Q: The target is a nucleotidyltransferase from Methylobacterium, with the sequence: MSAETAIEILDSTFDLFKAMGSGIDLDLQWLEIAKRLQRVRAEARWSADLDFIAVKLKAHAAFYAGTYRRPSGPEPIDAAMARHLDEVVRHYSLLRAHLEQQLPAR

The starting nanobody, numbered sequentially along its chain, is: EVKLVESGGGLVQPGGSLRLSCAASGSTFSDLYMGWYRQTPGKQRDLVADIDNGGSTDYGDSVKGRFTISRDNTKNTVYLQMNSLKPEDTAVYYCYGFDSFGDDYWGQGTQVTVSS

A model of the two together, with the target as the first chain:
């Protein structure tokens, strides 16, 4: 287990999230993202702070996928998706920064 | 408005079992990300277990293999089955929920004491 491996998995997970397409496989894509976030937890030293960041990351990613499936209509869909995406990006950055703190000193 | 009410805490001997329940009131239970945290005096709150709106689970390292989180969407309830309890599991256990609007919900906590 290493923080370097955890960061590699986290980065690839975020790449999958960014590549989430419209519609058809969102549930499967979300399940894969959630599974990979569990692997990130297994690869690093874990704390309550990291737990809370990761929970928020997973929750916003799940809600982002669910918002995509709402019926077409006047806007709040785009705004809601943008809000959840912003939170996913923010929590990914926070989690990544905490994992970087576990890397060996240079 | 979501309200979370915990039950099932108490005193139990080491090696014993206990089942916590968290009943959620509100029409959005199936949309909630749910979980259990615990806190001992003078320490940070620890994740015990969580379960997402699709049923995927995760556990803290110190409880894996001993605790099981589950949800019953027909009863709007999340459960924590705690087996092989140890004195270090003594804590206040908090139910936690997170909804699709970004709001957090916390229960008031239930005391679990593992002592001989």

A: All structures and outcomes here are computed predictions, not measurements.

Q: Is a variant with Gly54Trp and Ser56Ile, both in CDR2, predicted to bind less well than the starting design?

A: No, it is predicted to bind better, and becomes the running best. The start has no reliable docking position. Now Trp54 lies against target Asp27, Trp30, Ala62, Ala65, Gly66 and Arg69, and hydrogen-bonds to the Ala62 backbone, while Ile56 only grazes target Trp30 and Leu31. The large ring plausibly anchors the loop, though neither edit is tested alone.

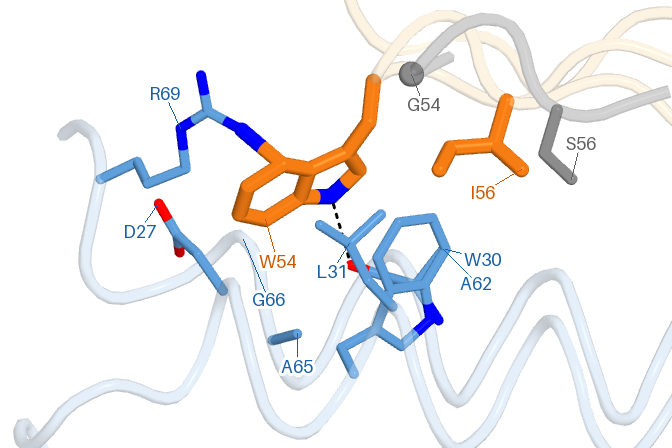
Gly54Trp and Ser56Ile near target Asp27, Trp30 and Ala62, with old side chains gray, new ones orange and target residues blue. Only one of the repeated predictions is pictured each time, with dashes for its possible hydrogen bonds; the text goes by what most predictions agree on, which may be fewer bonds.

Q: Do Asp58Glu in CDR2 and Phe98Trp in CDR3 favour or disfavour predicted binding?

A: They disfavour it and are dropped. Asp58 forms a salt bridge with target Lys58, and Phe98 sits against target Lys56, Ala59, His60 and Phe63. The variant cannot be placed with confidence; either larger side chain might fit poorly.

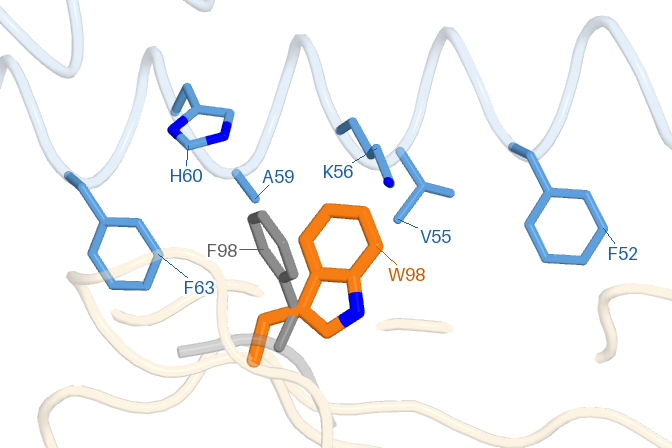
Phe98Trp beside target Lys56, Ala59, His60 and Phe63.

Q: Is the binder expected to bind better with Ser100Asp in CDR3?

A: No, about the same, so Ser100 stays. Both residues touch target Phe63 and make a backbone hydrogen bond to target Arg83. Asp100 adds one to target His84, while the binder's Trp106 loses target Phe52. Backbone bonding needs no particular side chain, which may explain the tolerance.

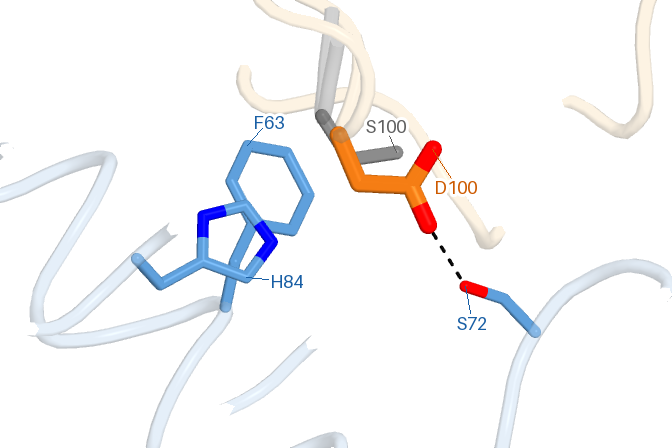
Ser100Asp near target Phe63, Ser72 and His84.

Q: Is predicted binding gained or reduced with Asn53Phe, Asp58His and Ser100Asn?

A: Reduced, so none is kept. Phe53 in CDR2 extends its contacts from target Phe63 to Ala62 and Arg70, and Asn100 behaves like Asp100. However, His58 gives up the salt bridge to target Lys58, Trp54 loses its hydrogen bond, and framework residues Leu47 and Trp106 lose packing. The added ring apparently cannot make up for this.

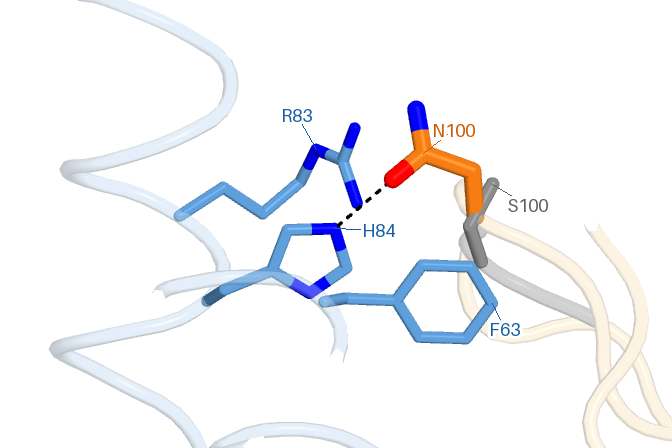
Ser100Asn near target Phe63, Arg83 and His84.

Q: Consider Asp31Asn in CDR1 with Asp58Ala and Ser100Glu. Do they raise, lower or preserve predicted binding?

A: They roughly preserve it, and the running best stands. Asn31 loses the salt bridge to target Arg70, and Ala58 the one to target Lys58. Glu100 picks up Arg70, though it lies near the like-charged target Glu75. Gains and losses may cancel.

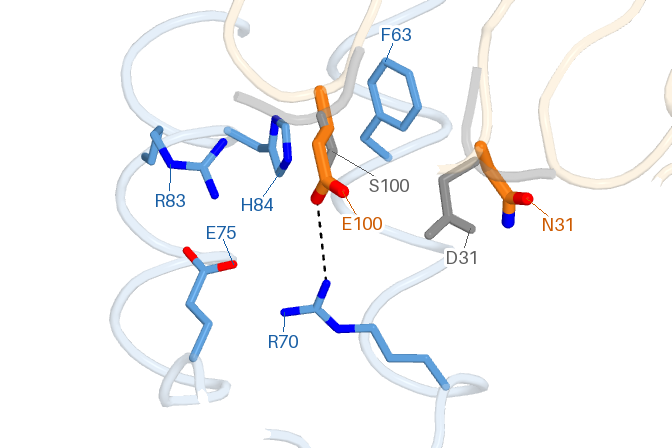
Ser100Glu and Asp31Asn near target Phe63, Arg70 and Glu75.

Q: Is the CDR3 variant Phe101Gly predicted to bind less well than the running best?

A: No, far better, and it is carried forward. Phe101 only skims target Glu75 and Arg83, and glycine makes no lasting contact. Elsewhere, the binder's Leu47 and Asp58 switch from target Asp51 and Lys58 to Arg41, and Asn53 reaches target Ala62. The binder may settle differently, but local contacts do not explain so large a gain.

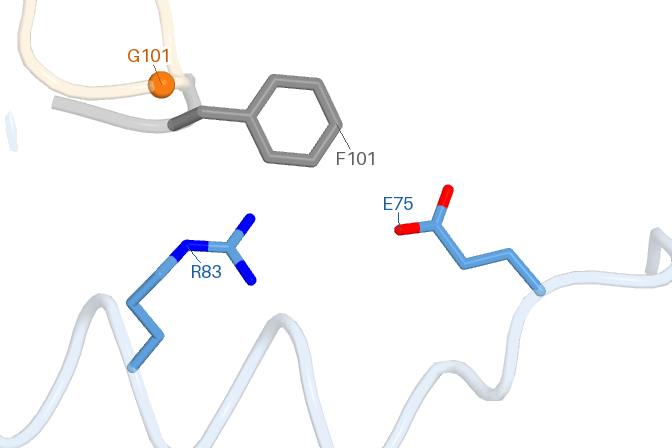
Phe101Gly near target Glu75 and Arg83.

Q: Comment on whether Asp50Tyr, Asp52Val and Asn53Val in CDR2 favour or disfavour modelled binding.

A: They strongly disfavour it and are discarded. Asp50 pairs with target Arg41, Asp52 hydrogen-bonds to target Trp30, and Asn53 rests on target Ala62 and Phe63. With all three replaced, no dependable complex emerges, perhaps because hydrophobic side chains cannot supply those polar interactions.

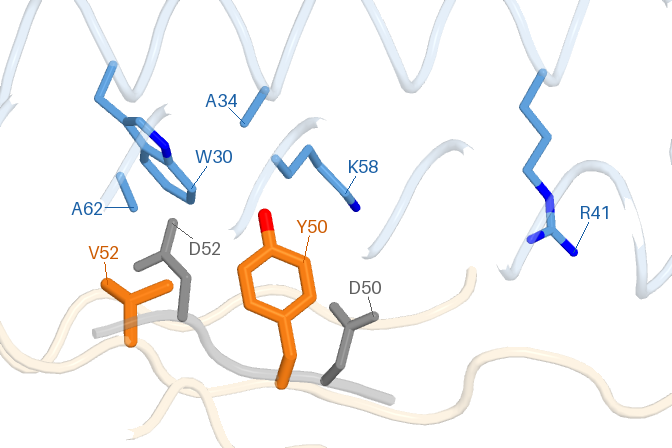
Asp50Tyr and Asp52Val near target Trp30, Arg41, Lys58 and Ala62.

Q: Is predicted binding better with Tyr33Arg in CDR1, Asn53Tyr and Phe98His?

A: No, far worse; the docking becomes uncertain and none is retained. Tyr33 covers target Val55 and Ala59, and Phe98 the neighbouring patch. Arginine would bring positive charge toward target Lys58, and histidine is less hydrophobic than phenylalanine, but the individual effects cannot be separated.

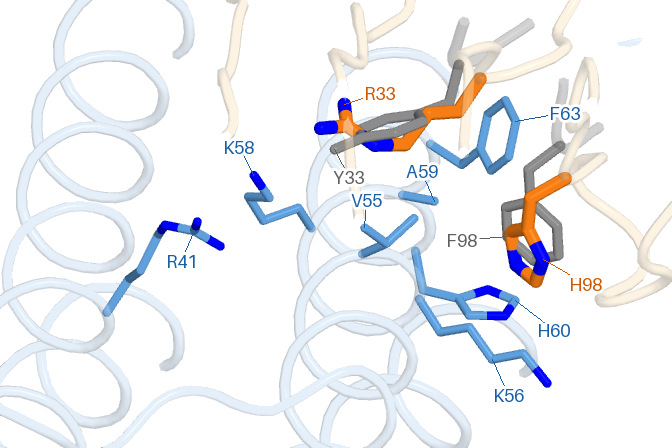
Phe98His and Tyr33Arg near target Val55, Lys58, Ala59 and Phe63.

Q: Is modelled binding gained or reduced with Asp99Phe in CDR3?

A: Greatly reduced, so Asp99 stays. Either residue just brushes target Phe63. The binder's Tyr96 gains target Val55, but Tyr37, Gln44 and Asn53 lose target Phe52, Ala48 and Ala62, respectively. These distant losses suggest that aspartate supports the loop's shape.

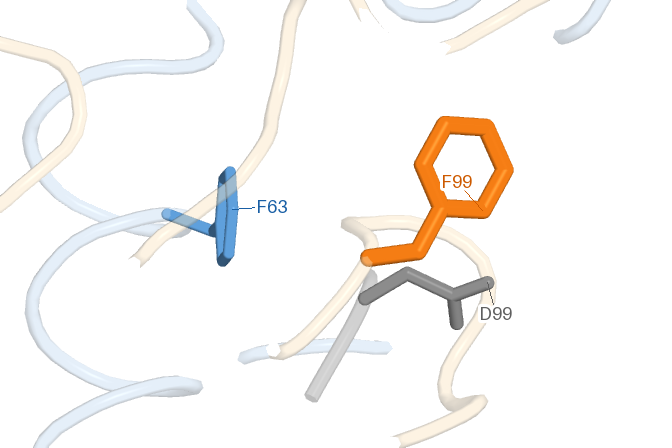
Asp99Phe beside target Phe63.

Q: Take Asp52Asn, Asn53Gln, Ile56Gly and Phe98Tyr together. Do they raise, lower or preserve predicted binding?

A: They raise it, and all four enter the running best. Tyr98 keeps the ring's packing and adds a hydrogen bond to target His60. Gln53 bonds to the target's Ala62 backbone as Trp54 lets go of it. Asn52 touches target Trp30 without the former hydrogen bond, Gly56 gives up target Ala34, and Tyr33 spreads onto target Trp30 and Ala62. The new hydrogen bonds may help, but no single edit can be credited.

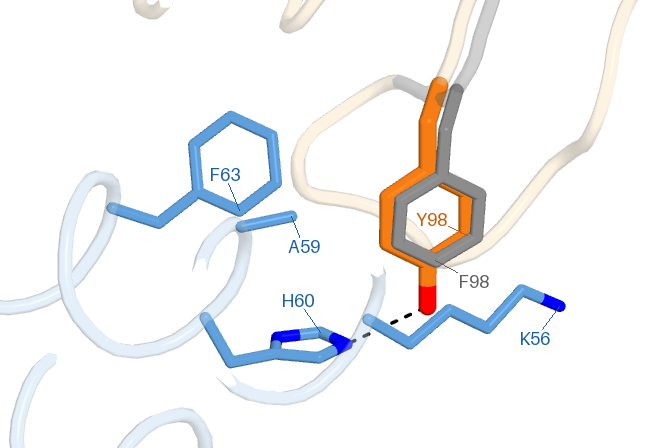
Phe98Tyr against target Lys56, Ala59, His60 and Phe63.

Q: Is the CDR3 variant Asp104Gly expected to bind less well than the running best?

A: No, about as well, and it is not adopted. The salt bridge to target Lys56 disappears, as does Tyr33's contact with target Val55, while the binder's Gln44 and Tyr96 gain contacts. That bridge seems dispensable, as exposed ones often are.

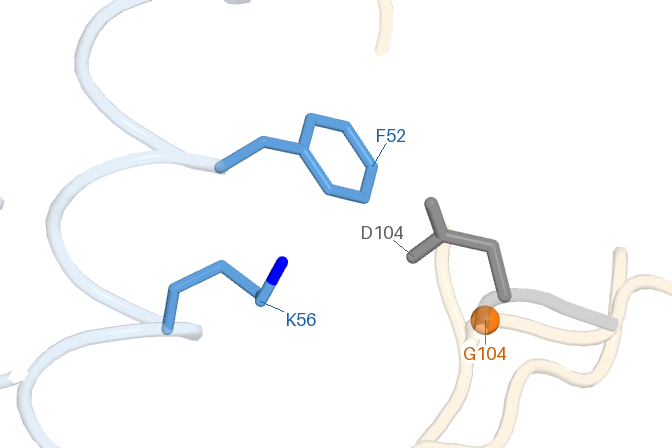
Asp104Gly near target Phe52 and Lys56.

Q: Does Asp104Phe favour or disfavour predicted binding?

A: Neither, so Asp104 remains. The ring trades the salt bridge for packing against target Phe52, Val55 and Lys56. With aspartate, glycine and phenylalanine faring alike, this position appears permissive.

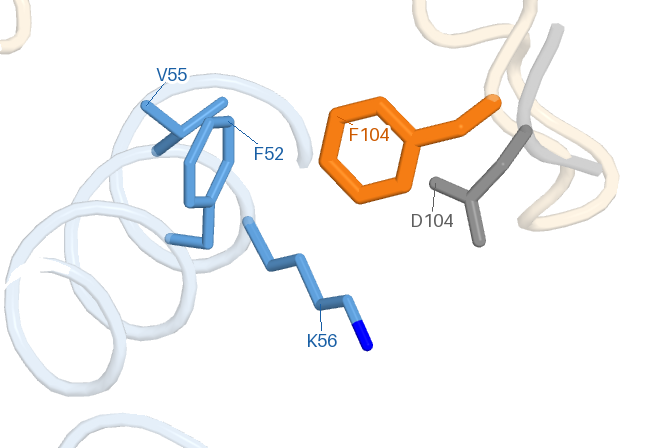
Asp104Phe beside target Phe52, Val55 and Lys56.

Q: Is the binder predicted to bind better with Asp58Glu alone?

A: No, worse, and the edit is dropped. Asp58 now touches target Ala34, hydrogen-bonds to target Gln38 and pairs with target Lys58. Glu58 keeps only Ala34, and the binder's Leu47 loses target Asp51. The charge is unchanged, so the longer side chain probably misplaces its carboxylate.

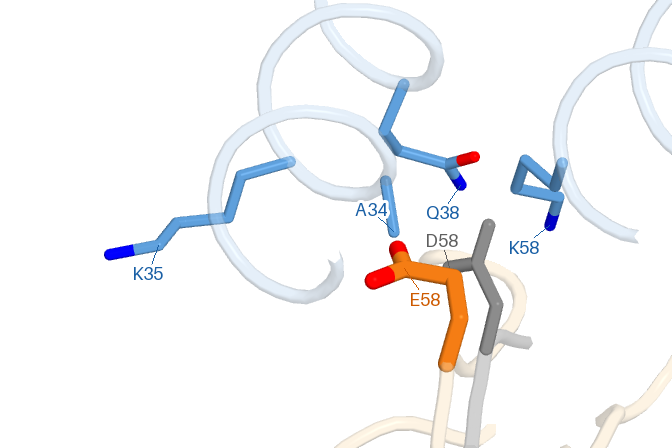
Asp58Glu near target Ala34, Gln38 and Lys58.

Q: Is computed binding gained or reduced with Tyr59Glu in CDR2, Ser100Glu and Gly101Tyr?

A: Gained, and all three are carried forward. Tyr59 hardly meets the target, whereas Glu59 makes a backbone hydrogen bond to target Gln38. Glu100 keeps serine's contacts and adds a hydrogen bond to target Ser72. Tyr101 lies against target Arg83, which glycine scarcely reaches. The credit cannot be divided, but position 101 can evidently hold a ring in this setting.

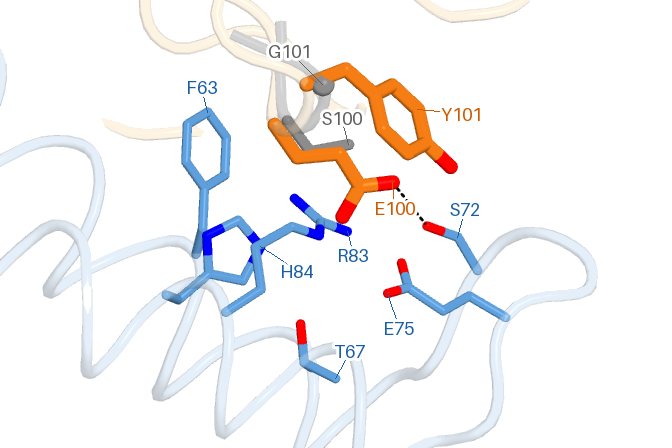
Ser100Glu and Gly101Tyr near target Phe63, Ser72 and Arg83.

Q: Consider Asn52Arg, Gly56Leu and Asp58Thr. Do they raise, lower or preserve modelled binding?

A: They lower it sharply and are discarded. Arg52 forms a salt bridge with target Asp27 but approaches the positive target Arg69. Leu56 adds packing on target Asp27, Trp30 and Leu31. Thr58 retains only a hydrogen bond to target Lys58, and Gln53 loses target Ala62. Repulsion and a displaced CDR2 may outweigh the new contacts.

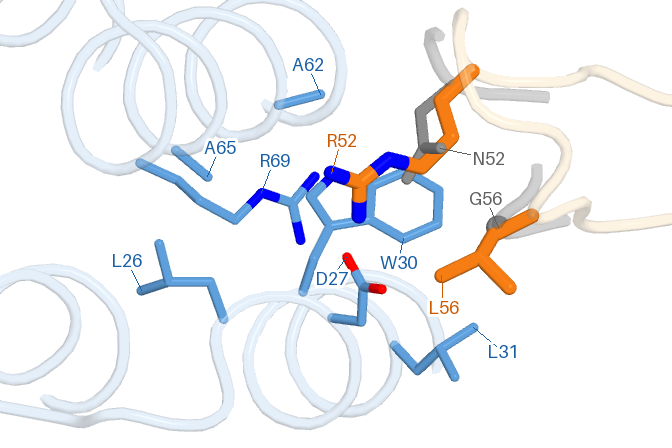
Asn52Arg and Gly56Leu near target Asp27, Trp30, Leu31 and Arg69.

Q: Is a variant with Tyr33Arg, Thr57Ile in CDR2 and Glu100Ile predicted to bind less well than the running best?

A: Yes, far less well, with no trustworthy placement, so none is kept. Tyr33 spans target Trp30, Val55, Lys58, Ala59 and Ala62, Thr57 is marginal, and isoleucine cannot reproduce Glu100's bond to target Ser72. Both variants containing Tyr33Arg fare badly, which casts suspicion on it without isolating it.

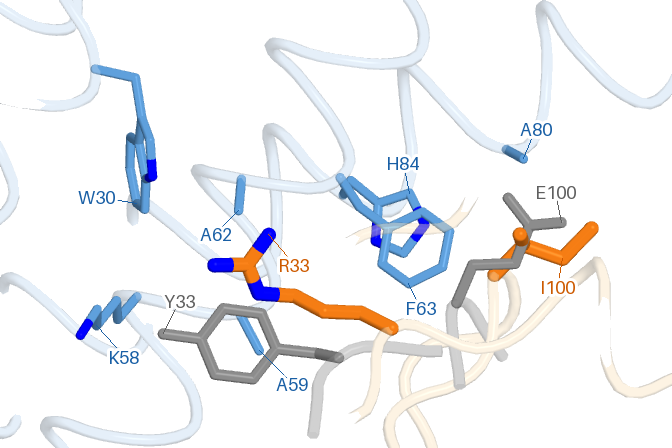
Tyr33Arg and Glu100Ile near target Trp30, Lys58, Ala62 and Phe63.

Q: Does Asp58Gln favour or disfavour predicted binding?

A: Neither, and Asp58 stays. Glutamine loses the salt bridge and target Gln38, but hydrogen-bonds to target Lys58 and the Ala34 backbone. The binder's Gln44 and Asp61 gain contacts, while Glu100 loses target Ser72. Glutamine is as long as glutamate, so length alone cannot explain that earlier loss; finding polar partners seems to matter more.

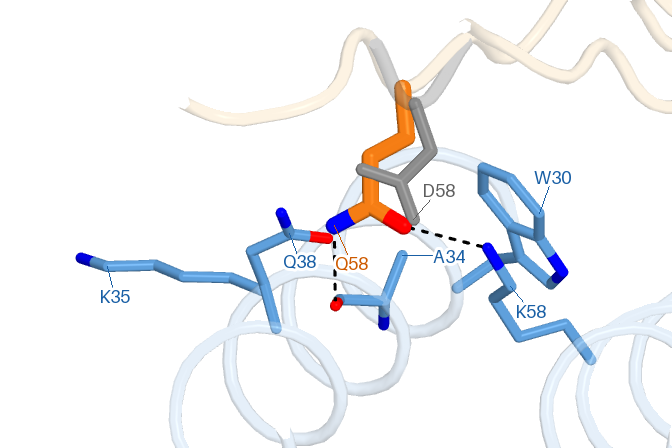
Asp58Gln near target Ala34, Gln38 and Lys58.

Q: Which design is best overall?

A: The one from round 14, which has a confident interface and is predicted to bind far better than the start. Its net edits are Asp52Asn, Asn53Gln, Gly54Trp, Ser56Gly, Tyr59Glu, Phe98Tyr, Ser100Glu and Phe101Tyr.

Its sequence is: EVKLVESGGGLVQPGGSLRLSCAASGSTFSDLYMGWYRQTPGKQRDLVADINQWGGTDEGDSVKGRFTISRDNTKNTVYLQMNSLKPEDTAVYYCYGYDEYGDDYWGQGTQVTVSS

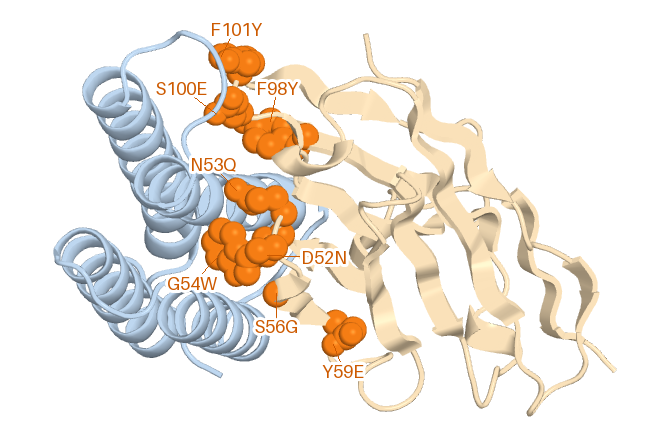
The whole final complex, with the target pale blue, the binder pale orange and side chains that differ from the start as orange spheres.

Q: What does this target want from a binder?

A: The predictions favour aromatic rings on its helical face: Tyr33 and Trp54 around target Trp30 and Ala62, and Tyr98 over target Ala59, His60 and Phe63. Framework residues Tyr37, Leu47 and Trp106 extend this cover to target Phe52 and Val55.

Polar side chains surround that core. Asp31 pairs with target Arg70, Asp50 and Asp58 pair with target Lys58, and Gln53 bonds to the target's Ala62 backbone. Glu100 and Tyr101 engage target Ser72 and Arg83. Position 104 is permissive, and position 58 accepts glutamine.

The clearest edits to avoid are Asp58Glu and Asp99Phe, each unfavourable alone. Arginine at binder position 33 or 52 and hydrophobic replacements across 50, 52 and 53 also fare poorly, though only tested in combination. Extra contacts appear to help only when the existing ones stay largely in place.